Editing a minibinder against the 5'-nucleotidase SurE

A tyrosine on a beta strand marked this site on SurE, the 5'-nucleotidase from Psychromonas ingrahamii, where a 75-residue minibinder was placed. Plausible as they may look, the structures and binding outcomes here were all computed, not measured.

Target sequence: MTLLISNDDGVYAPGLNALYHALKDLADVKVVAPDRNHSGASNALTLENPLRLQYLDNGFIAVSGTPTDCVHLALNKICITVPKLVVSGINHGANMGDDVLYSGTVAAAMEGRFLGLPAIAISLAGQTHFESAAFYAKQLVGKLLASPLSTDQVLNVNVPDLPLAQIKGIKITRLGKRHKAEMIEKSVDPRGKEIFWVGPPGKIAEAGDGTDFHAIENGYVSITPLKIDLTATEQLSDLTKWLDK

Starting binder: GFKLQATFSPGSSHEEVAQEFKDQGDKIKLFVVKNEDGDVIEYVLDVADPDDDDGFSLLDPSEYPDDDTIEEIDF

Modelled complex:
């Protein structure tokens, strides 16, 4: 039984290492993650030709590509045995609300659908308590291995940045909303090259009860099931009527 | 298809990985890179794109110091 682990933060990230150590006793684990020096959009499937891999001393595989490239390559070329589950994380920062659309962490999990595999994305809503996120990752992955869910969804998990004893439990949630990012910031990298930053995500605009933001603010782990099929099926008839007017 | 190049530290399982690609039906070439003292610096595995008649071309000797040697391993 094999798990595929990847991430957005790159092969050297502490969250990836924490995830590996949490899961390695549940199943055989293959870790395939970005080398962090690859350009391009984190959500893109780019697969440069030729692809460059590095087999690291710890058994992790670094790939010159996006998180999606890593999972795609792993499932098509690296994994001899088809993995039972794709696990992406643990991300250094939350992936909630509309941010999900831009998340390399979520995108890596979504690519697991290529083989029809169940997939889970795990993020820490902060930078400190990776051990808390790792604990819940182990619990949820263990449950998925024992009782698989349908592959037409991906679980998006956000863990509050709190010591484990302070986390109140788990809530099943819907995506909240944020305002747009407030600024683009111009700065200089260590080599003197001009770079541009998008500022932090905008303030929370919709965080009512039942949302991922509300759960995190109140000290709960948030699990949001994400659909793979984006079709707004219930709106097809109304759109036809609109067009025919 | 994929062309890919994999690199391995001297202590890694480069032969096992090379065999795995070969067992999948890929054409491969395996190289060892040594410094001027004869110490192994890394192994390099080239995997050909099955859709390309000249499928190998990933190893570039100019990416290595002039004093390094690059030798193809019979595999």
């Amino acid at each position: 039984m094999t798990l595929l682990i990847s991430n957005d933060d790159g092969v050297y990230a502490p969250g990836l290492n924490a995830l590996y150590h949490a899961l390695k006793d549940l199943a055989d684990v293959k870790v395939v993650a970005p080398d962090r020096n690859h350009s391009g959009a984190s959500n893109a499937l780019t697969l440069e030709n030729p692809l460059r891999l590095q087999y690291l001393d710890n058994g992790f595989i670094a790939v010159s590509g996006t998180p999606t490239d890593c999972v795609h390559l792993a499932l098509n070329k690296i994994c001899i045995t088809v993995p039972k589950l794709v696990v992406s994380g643990i991300n250094h920062g939350a992936n909630m609300g509309d941010d999900v659309l831009y998340s390399g962490t979520v995108a890596a999990a979504m690519e697991g659908r290529f083989l029809g595999l169940p997939a889970i994305a795990i993020s820490l809503a902060g930078q400190t308590h990776f051990e808390s996120a790792a604990f819940y990752a182990k619990q949820l992955v263990g449950k998925l291995l024992a009782s698989p869910l349908s592959t037409d969804q991906v679980l998006n998990v956000n863990v509050p940045d709190l010591p484990l004893a302070q986390i109140k439990g788990i809530k099943i949630t819907r995506l909240g909303k944020r305002h747009k990012a407030e600024m683009i910031e111009k700065s200089v990298d260590p080599r003197g090259k001009e770079i541009f930053w998008v500022g932090p995500p905008g303030k929370i605009a919709e965080a009512g009860d039942g949302t991922d933001f509300h759960a995190i603010e109140n000290g709960y782990v948030s699990i949001t099931p994400l659909k793979i099929d984006l079709t707004a099926t219930e709106q097809l008839s109304d759109l036809t009527k609109w067009l025919d007017k | 298809g994929f062309k890919l190049q994999a690199t391995f530290s001297p202590g890694s399982s480069h032969e096992e990985v090379a065999q795995e690609f070969k067992d999948q039906g890929d054409k491969i070439k395996l190289f060892v890179v040594k410094n001027e003292d004869g110490d192994v610096i890394e192994y390099v595995l080239d995997v050909a794109d099955p859709d390309d008649d000249d499928g190998f071309s990933l190893l570039d000797p100019s990416e290595y110091p002039d004093d390094d040697t690059i030798e193809e391993i019979d595999f």

The binder's first strand paired, backbone to backbone, with target Leu51, Leu53 and Tyr55. Binder Ala6, Phe8 and Val17 gathered around that tyrosine, while binder Phe2, Phe21, Gln24 and Asp26 met Lys77 on a target helix. All edits were to the binder, and the starting design was the first running best.

1. For the binder carrying A6Y/F8V/V17I, predicted association was strongly disfavored relative to the running best. All three original side chains had touched target Tyr55, and Ala6 had also touched target Leu53. The mutant could not be placed reliably. A tyrosine may have been too large for the alanine's space, though this mutant alone could not separate the three edits.

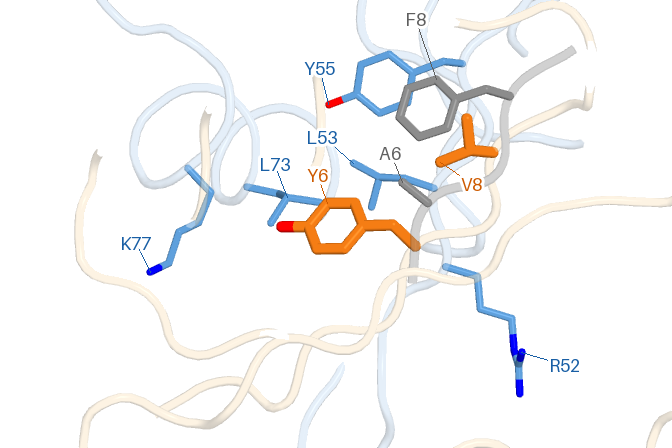
A6Y and F8V near target Leu53, Tyr55 and Lys77, with old side chains gray, new ones orange and target residues blue. Here and below, any dashes link polar atoms that lie close in one sampled model; the discussion ignores those that don't recur across predictions.

2. Given A6Y/Q24E/E63D, the binder was expected to bind far worse. Binder Gln24 had hydrogen-bonded to the backbone of target Lys77, and binder Glu63 had formed a salt bridge with target Arg52. No dependable binding mode emerged. Glutamate lacks glutamine's hydrogen-bond donor and aspartate has a shorter reach than glutamate, but the recurring A6Y was also a suspect.

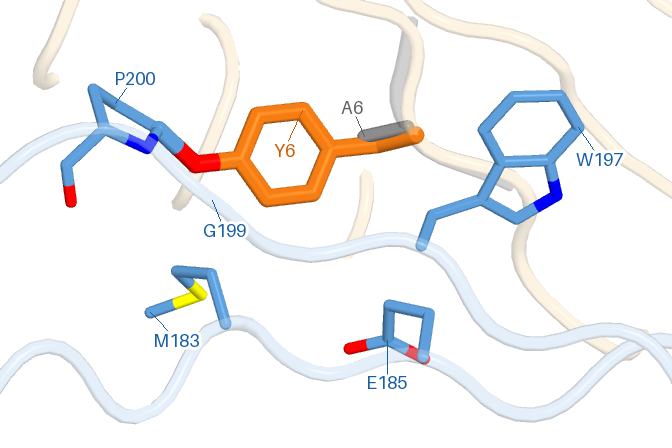
A6Y, with the old binder overlaid on the new pose, near target Met183, Trp197 and Pro200.

3. The F8V mutant was predicted to bind more strongly and became the running best. Valine kept this strand position's contact with target Tyr55. Next door, binder Ser9 gained a backbone hydrogen bond with that tyrosine and contact with target Leu56, while binder Leu4 reached target Leu53. The smaller side chain probably let the end of the strand settle closer.

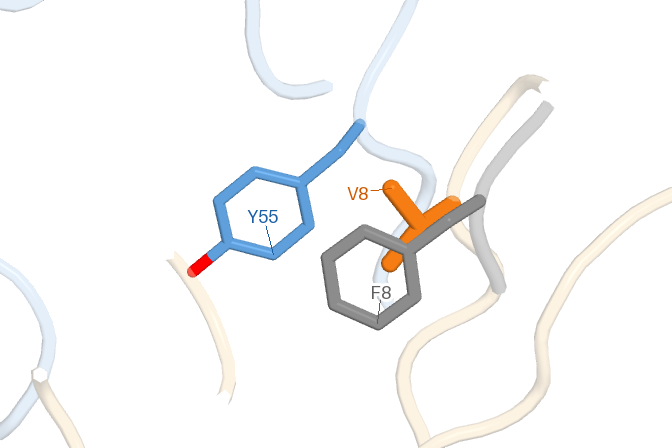
F8V beside target Tyr55.

4. Once S13A/D39E/L58F was made, the modelled interaction was undermined. Binder loop positions 13 and 39 had no lasting target contact before or after. Binder Leu58 had rested on target Pro50, but phenylalanine did not, and binder Leu4 and Ala6 both lost target Leu53. That loss of hydrophobic packing may have been the cost.

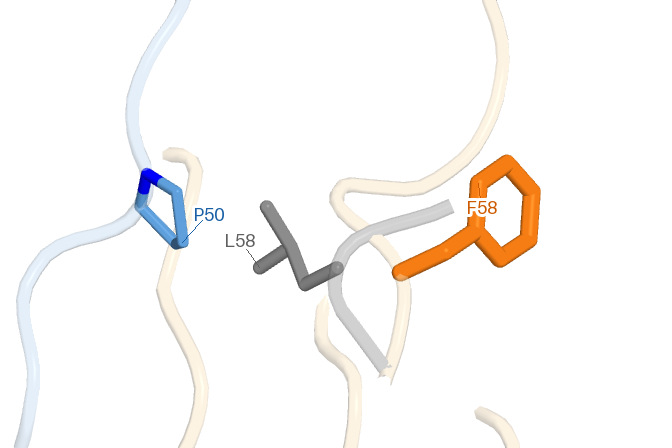
L58F with target Pro50.

5. Computed against the running best, G11N/D39E/L58F came out negative for binding. Binder Asn11 hydrogen-bonded to target Asp57 through its side chain, where glycine had used its backbone. Binder Glu39 remained unengaged, and Phe58 again missed target Pro50. Binder Lys3 also lost its backbone bonds to target Asn49 and Leu51, suggesting that the strand pairing had frayed.

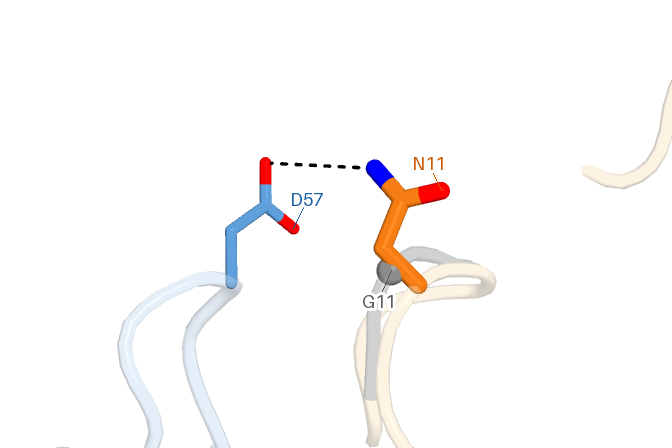
G11N beside target Asp57.

6. With A6L alone, predicted association was heavily disfavored. The alanine's methyl group had sat against target Leu53 and Tyr55 within the paired strand, and with leucine no trustworthy complex formed. Together with the tyrosine mutants, this suggested a tight size limit, since a bulky side chain here could hold the backbones too far apart to pair.

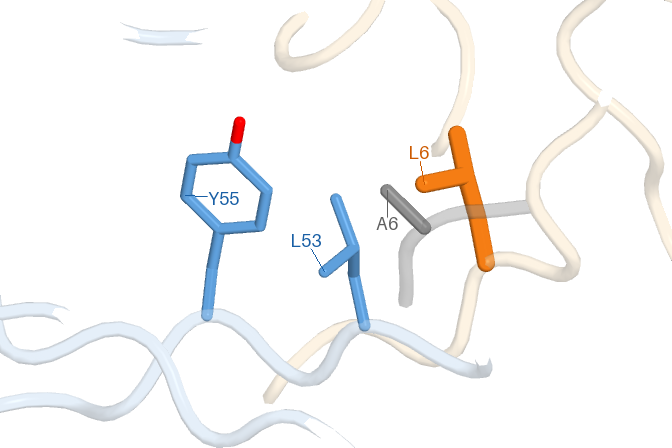
A6L with target Leu53 and Tyr55.

7. Given D39E/D52A/L58F, the binder was expected to bind better, and all three edits were carried forward. This time binder Phe58 stayed on target Pro50, joined by binder Gln5. Neither binder Glu39 nor Ala52 had steady target contact. Two of these edits had appeared in losing mutants, so either adding D52A or leaving positions 11 and 13 alone may have mattered. The contacts did not settle it.

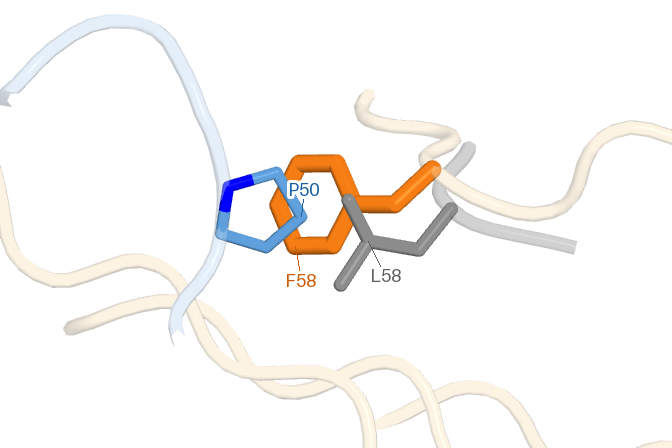
L58F with target Pro50.

8. The K3R/V8F/E63D mutant showed weaker predicted binding than the running best. Binder Arg3 gained a salt bridge with target Glu48, while position 63 traded its bridge with target Arg52 for a hydrogen bond to target Asn43. With phenylalanine back against target Tyr55, binder Ser9 lost its backbone bond to that residue, consistent with the ring crowding the end of the strand.

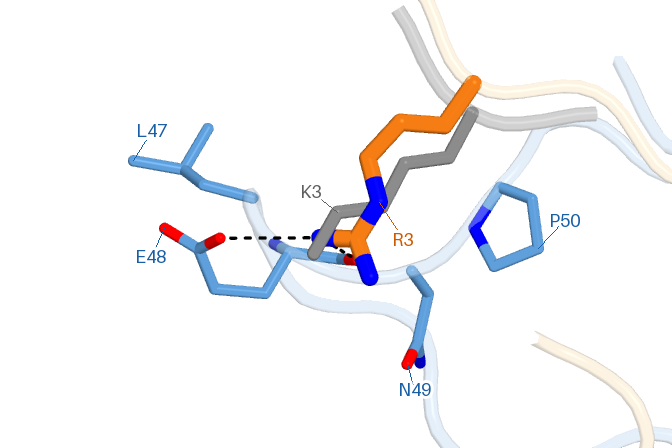
K3R near target Leu47, Glu48, Asn49 and Pro50.

9. With K3R/S12E/S13L in place, the computed interaction weakened. Binder Arg3 merely kept the lysine's contacts. In the loop, binder Leu13 reached target Tyr55, but Glu12 gave up the serine's hydrogen bond to the backbone of target Leu56, and binder Ser9 came unpaired. A new hydrophobic contact apparently did not make up for the loop's hydrogen bonds.

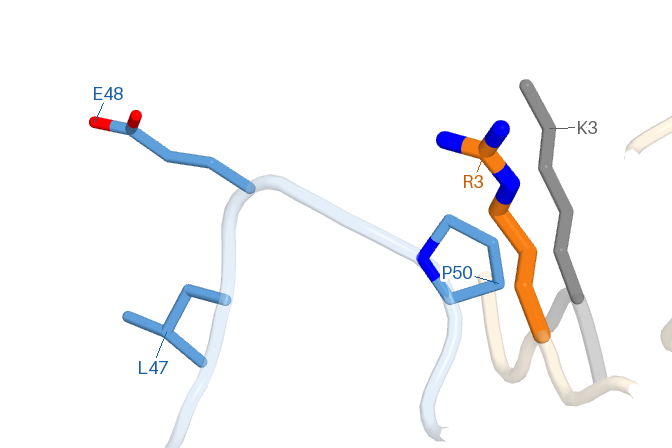
K3R near target Leu47, Glu48 and Pro50.

10. The computed outcome of F2E/Q5L/S9H was strongly negative for binding. Binder Phe2 had lain against target Lys77, and glutamate found no stable partner despite its complementary charge. Binder Leu5 and His9 kept their backbone pairing but lost hydrogen bonds to target Arg52 and Asp57, respectively. Each edit removed an interaction, so the blame could not be assigned to one.

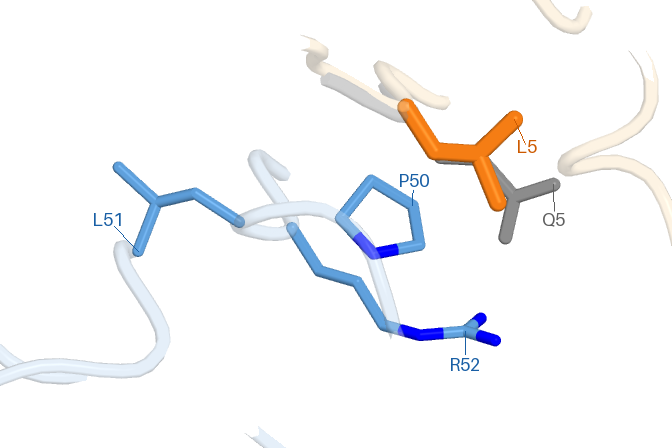
Q5L beside target Pro50, Leu51 and Arg52.

11. For the binder carrying V8L/S12N/F58M, predicted association was favored, making it the running best. Binder Leu8 stayed on target Tyr55, and Met58 on target Pro50. Binder Asn12 lay against the tyrosine and hydrogen-bonded to the backbones of target Tyr55 and Leu56, where serine had reached only the latter. An amide can both donate and accept, which plausibly helped, though no edit was isolated. The gain came despite binder Glu63 losing its salt bridge.

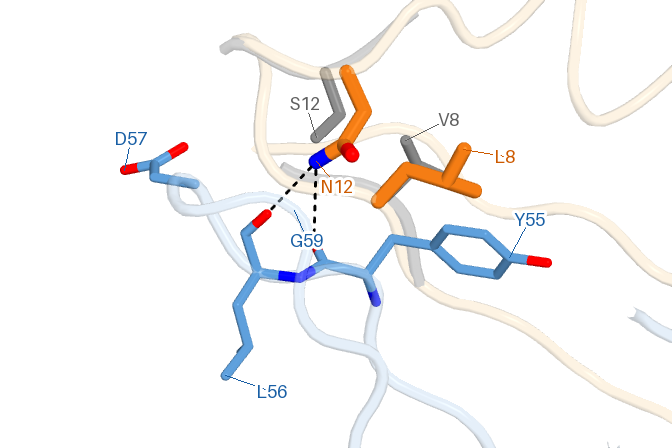
S12N and V8L near target Tyr55, Leu56, Asp57 and Gly59.

12. Given L8F, the binder was expected to bind worse. The ring still touched target Tyr55, but binder Ser9 lost its backbone bond there, and binder Leu4 and Ala6 came away from target Leu53. This nearly mirrored mutant 3, supporting the inference that an aromatic ring at position 8 disturbed the neighboring contacts.

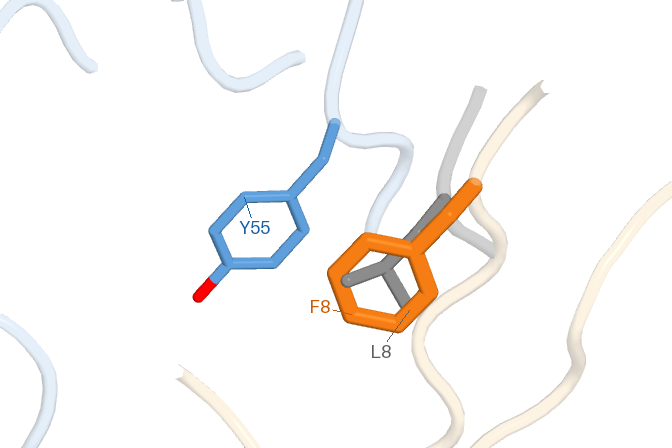
L8F beside target Tyr55.

13. The F2E/L8M/M58I mutant was predicted to bind more weakly than the running best. Glutamate at binder position 2 again lost target Lys77, while binder Met8 kept target Tyr55. Binder Ile58 only grazed target Pro50 and Arg52, and binder Lys3 also left the proline. Thinner packing at this end of the interface was a plausible cause.

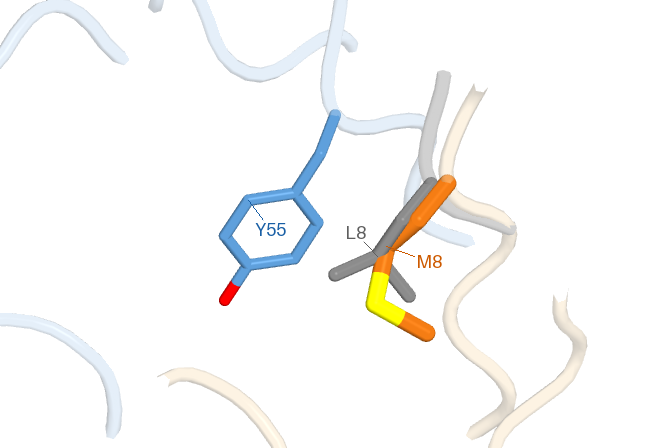
L8M beside target Tyr55.

14. Once E20V was made, the modelled interaction was undermined. Both side chains at this binder helix position touched target Ile80, so the local contact did not explain the result. Farther away, binder Gly1 and Lys3 lost their hydrogen bonds to target Asn49. Beta-branched valine is less suited to helices than glutamate and may have shifted how the binder sat.

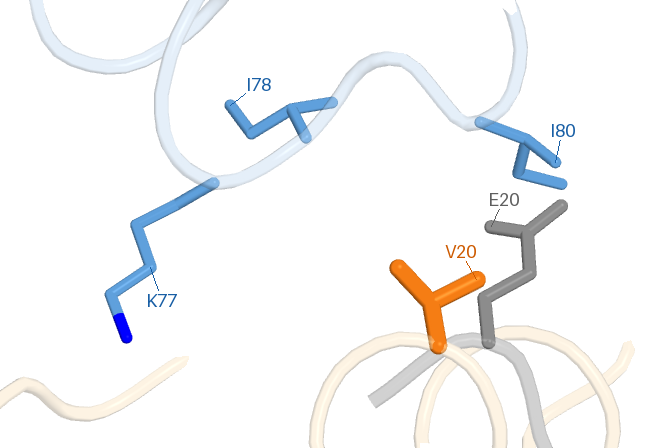
E20V near target Lys77, Ile78 and Ile80.

15. Computed against the running best, L4W/T7Y/S9W was sharply negative for binding. Binder Leu4 had nestled against target Leu51 and Leu53, while binder Thr7 and Ser9 had supplied backbone pairing. No credible placement remained. Three large aromatics probably overloaded the closely fitted strand and its exit loop.

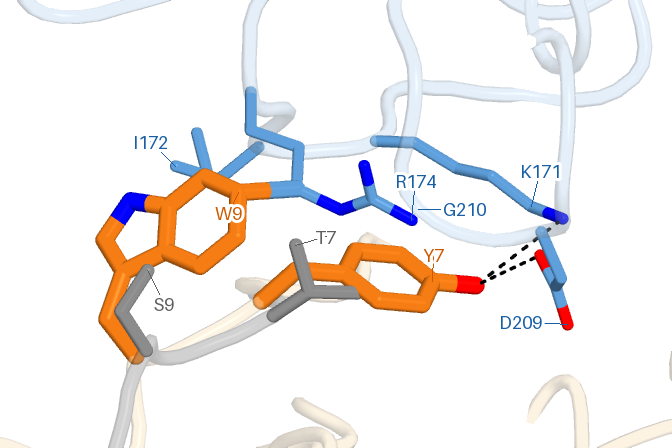
T7Y and S9W, with the old binder overlaid on the new pose, near target Lys171, Arg174 and Asp209.

16. For the binder carrying S9K/G11Y/Q24D, predicted association was greatly disfavored. Binder Ser9 had fitted against target Tyr55, Leu56 and Asp57, Gly11 had just brushed that aspartate, and Gln24 had bonded to the backbone of target Lys77. The new arrangement was too uncertain to interpret. Added bulk in the loop or the missing amide donor in the helix could have been responsible.

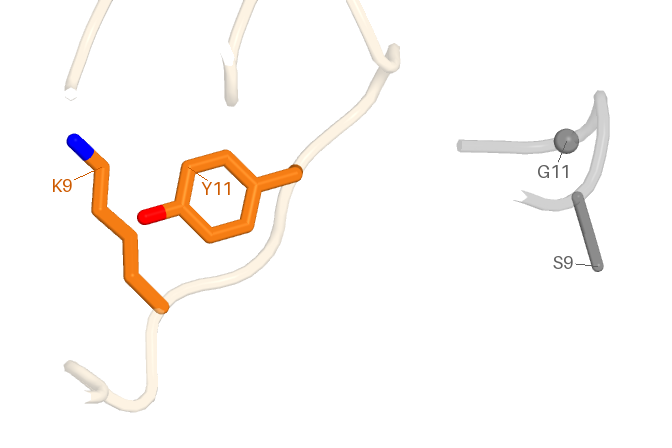
S9K and G11Y, with the old binder overlaid on the new pose and no target residue near enough to draw.

The overall best was mutant 11, which differed from the start by F8L/S12N/D39E/D52A/L58M. It was predicted to bind far better than the starting design, with a confidently modelled interface.

Final binder: GFKLQATLSPGNSHEEVAQEFKDQGDKIKLFVVKNEDGEVIEYVLDVADPDADDGFSMLDPSEYPDDDTIEEIDF

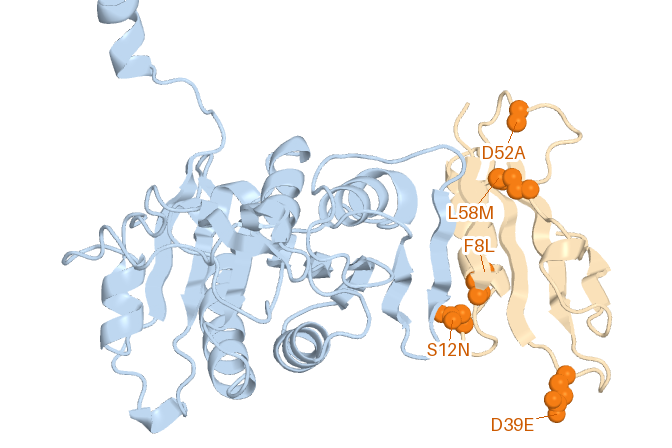
The whole final complex, with the target pale blue, the binder pale orange and side chains that differ from the start as orange spheres.

Overall, the predictions favored a binder whose residues 3, 5, 7 and 9 paired with the backbone of target Leu51, Leu53 and Tyr55. The clearest side-chain preferences were a tiny alanine at binder position 6 and an aliphatic leucine or valine, rather than phenylalanine, at 8. Glutamate was also favored over valine at 20, beside target Ile80.

Evidence from combined edits was less certain. It favored binder Leu4 against the target's strand leucines, Gln5 bonding to target Arg52, and compact polar Ser9 and Asn12 along the target backbone. Binder Phe2 and Gln24 suited target Lys77, where the salt bridge from binder Asp26 went untested, and position 58 did best with a hydrophobic side chain that stayed on target Pro50. The predictions argued against bulk at binder position 6 and probably 9, against acids at 2 and 24, and against new side-chain contacts that came at the expense of strand pairing.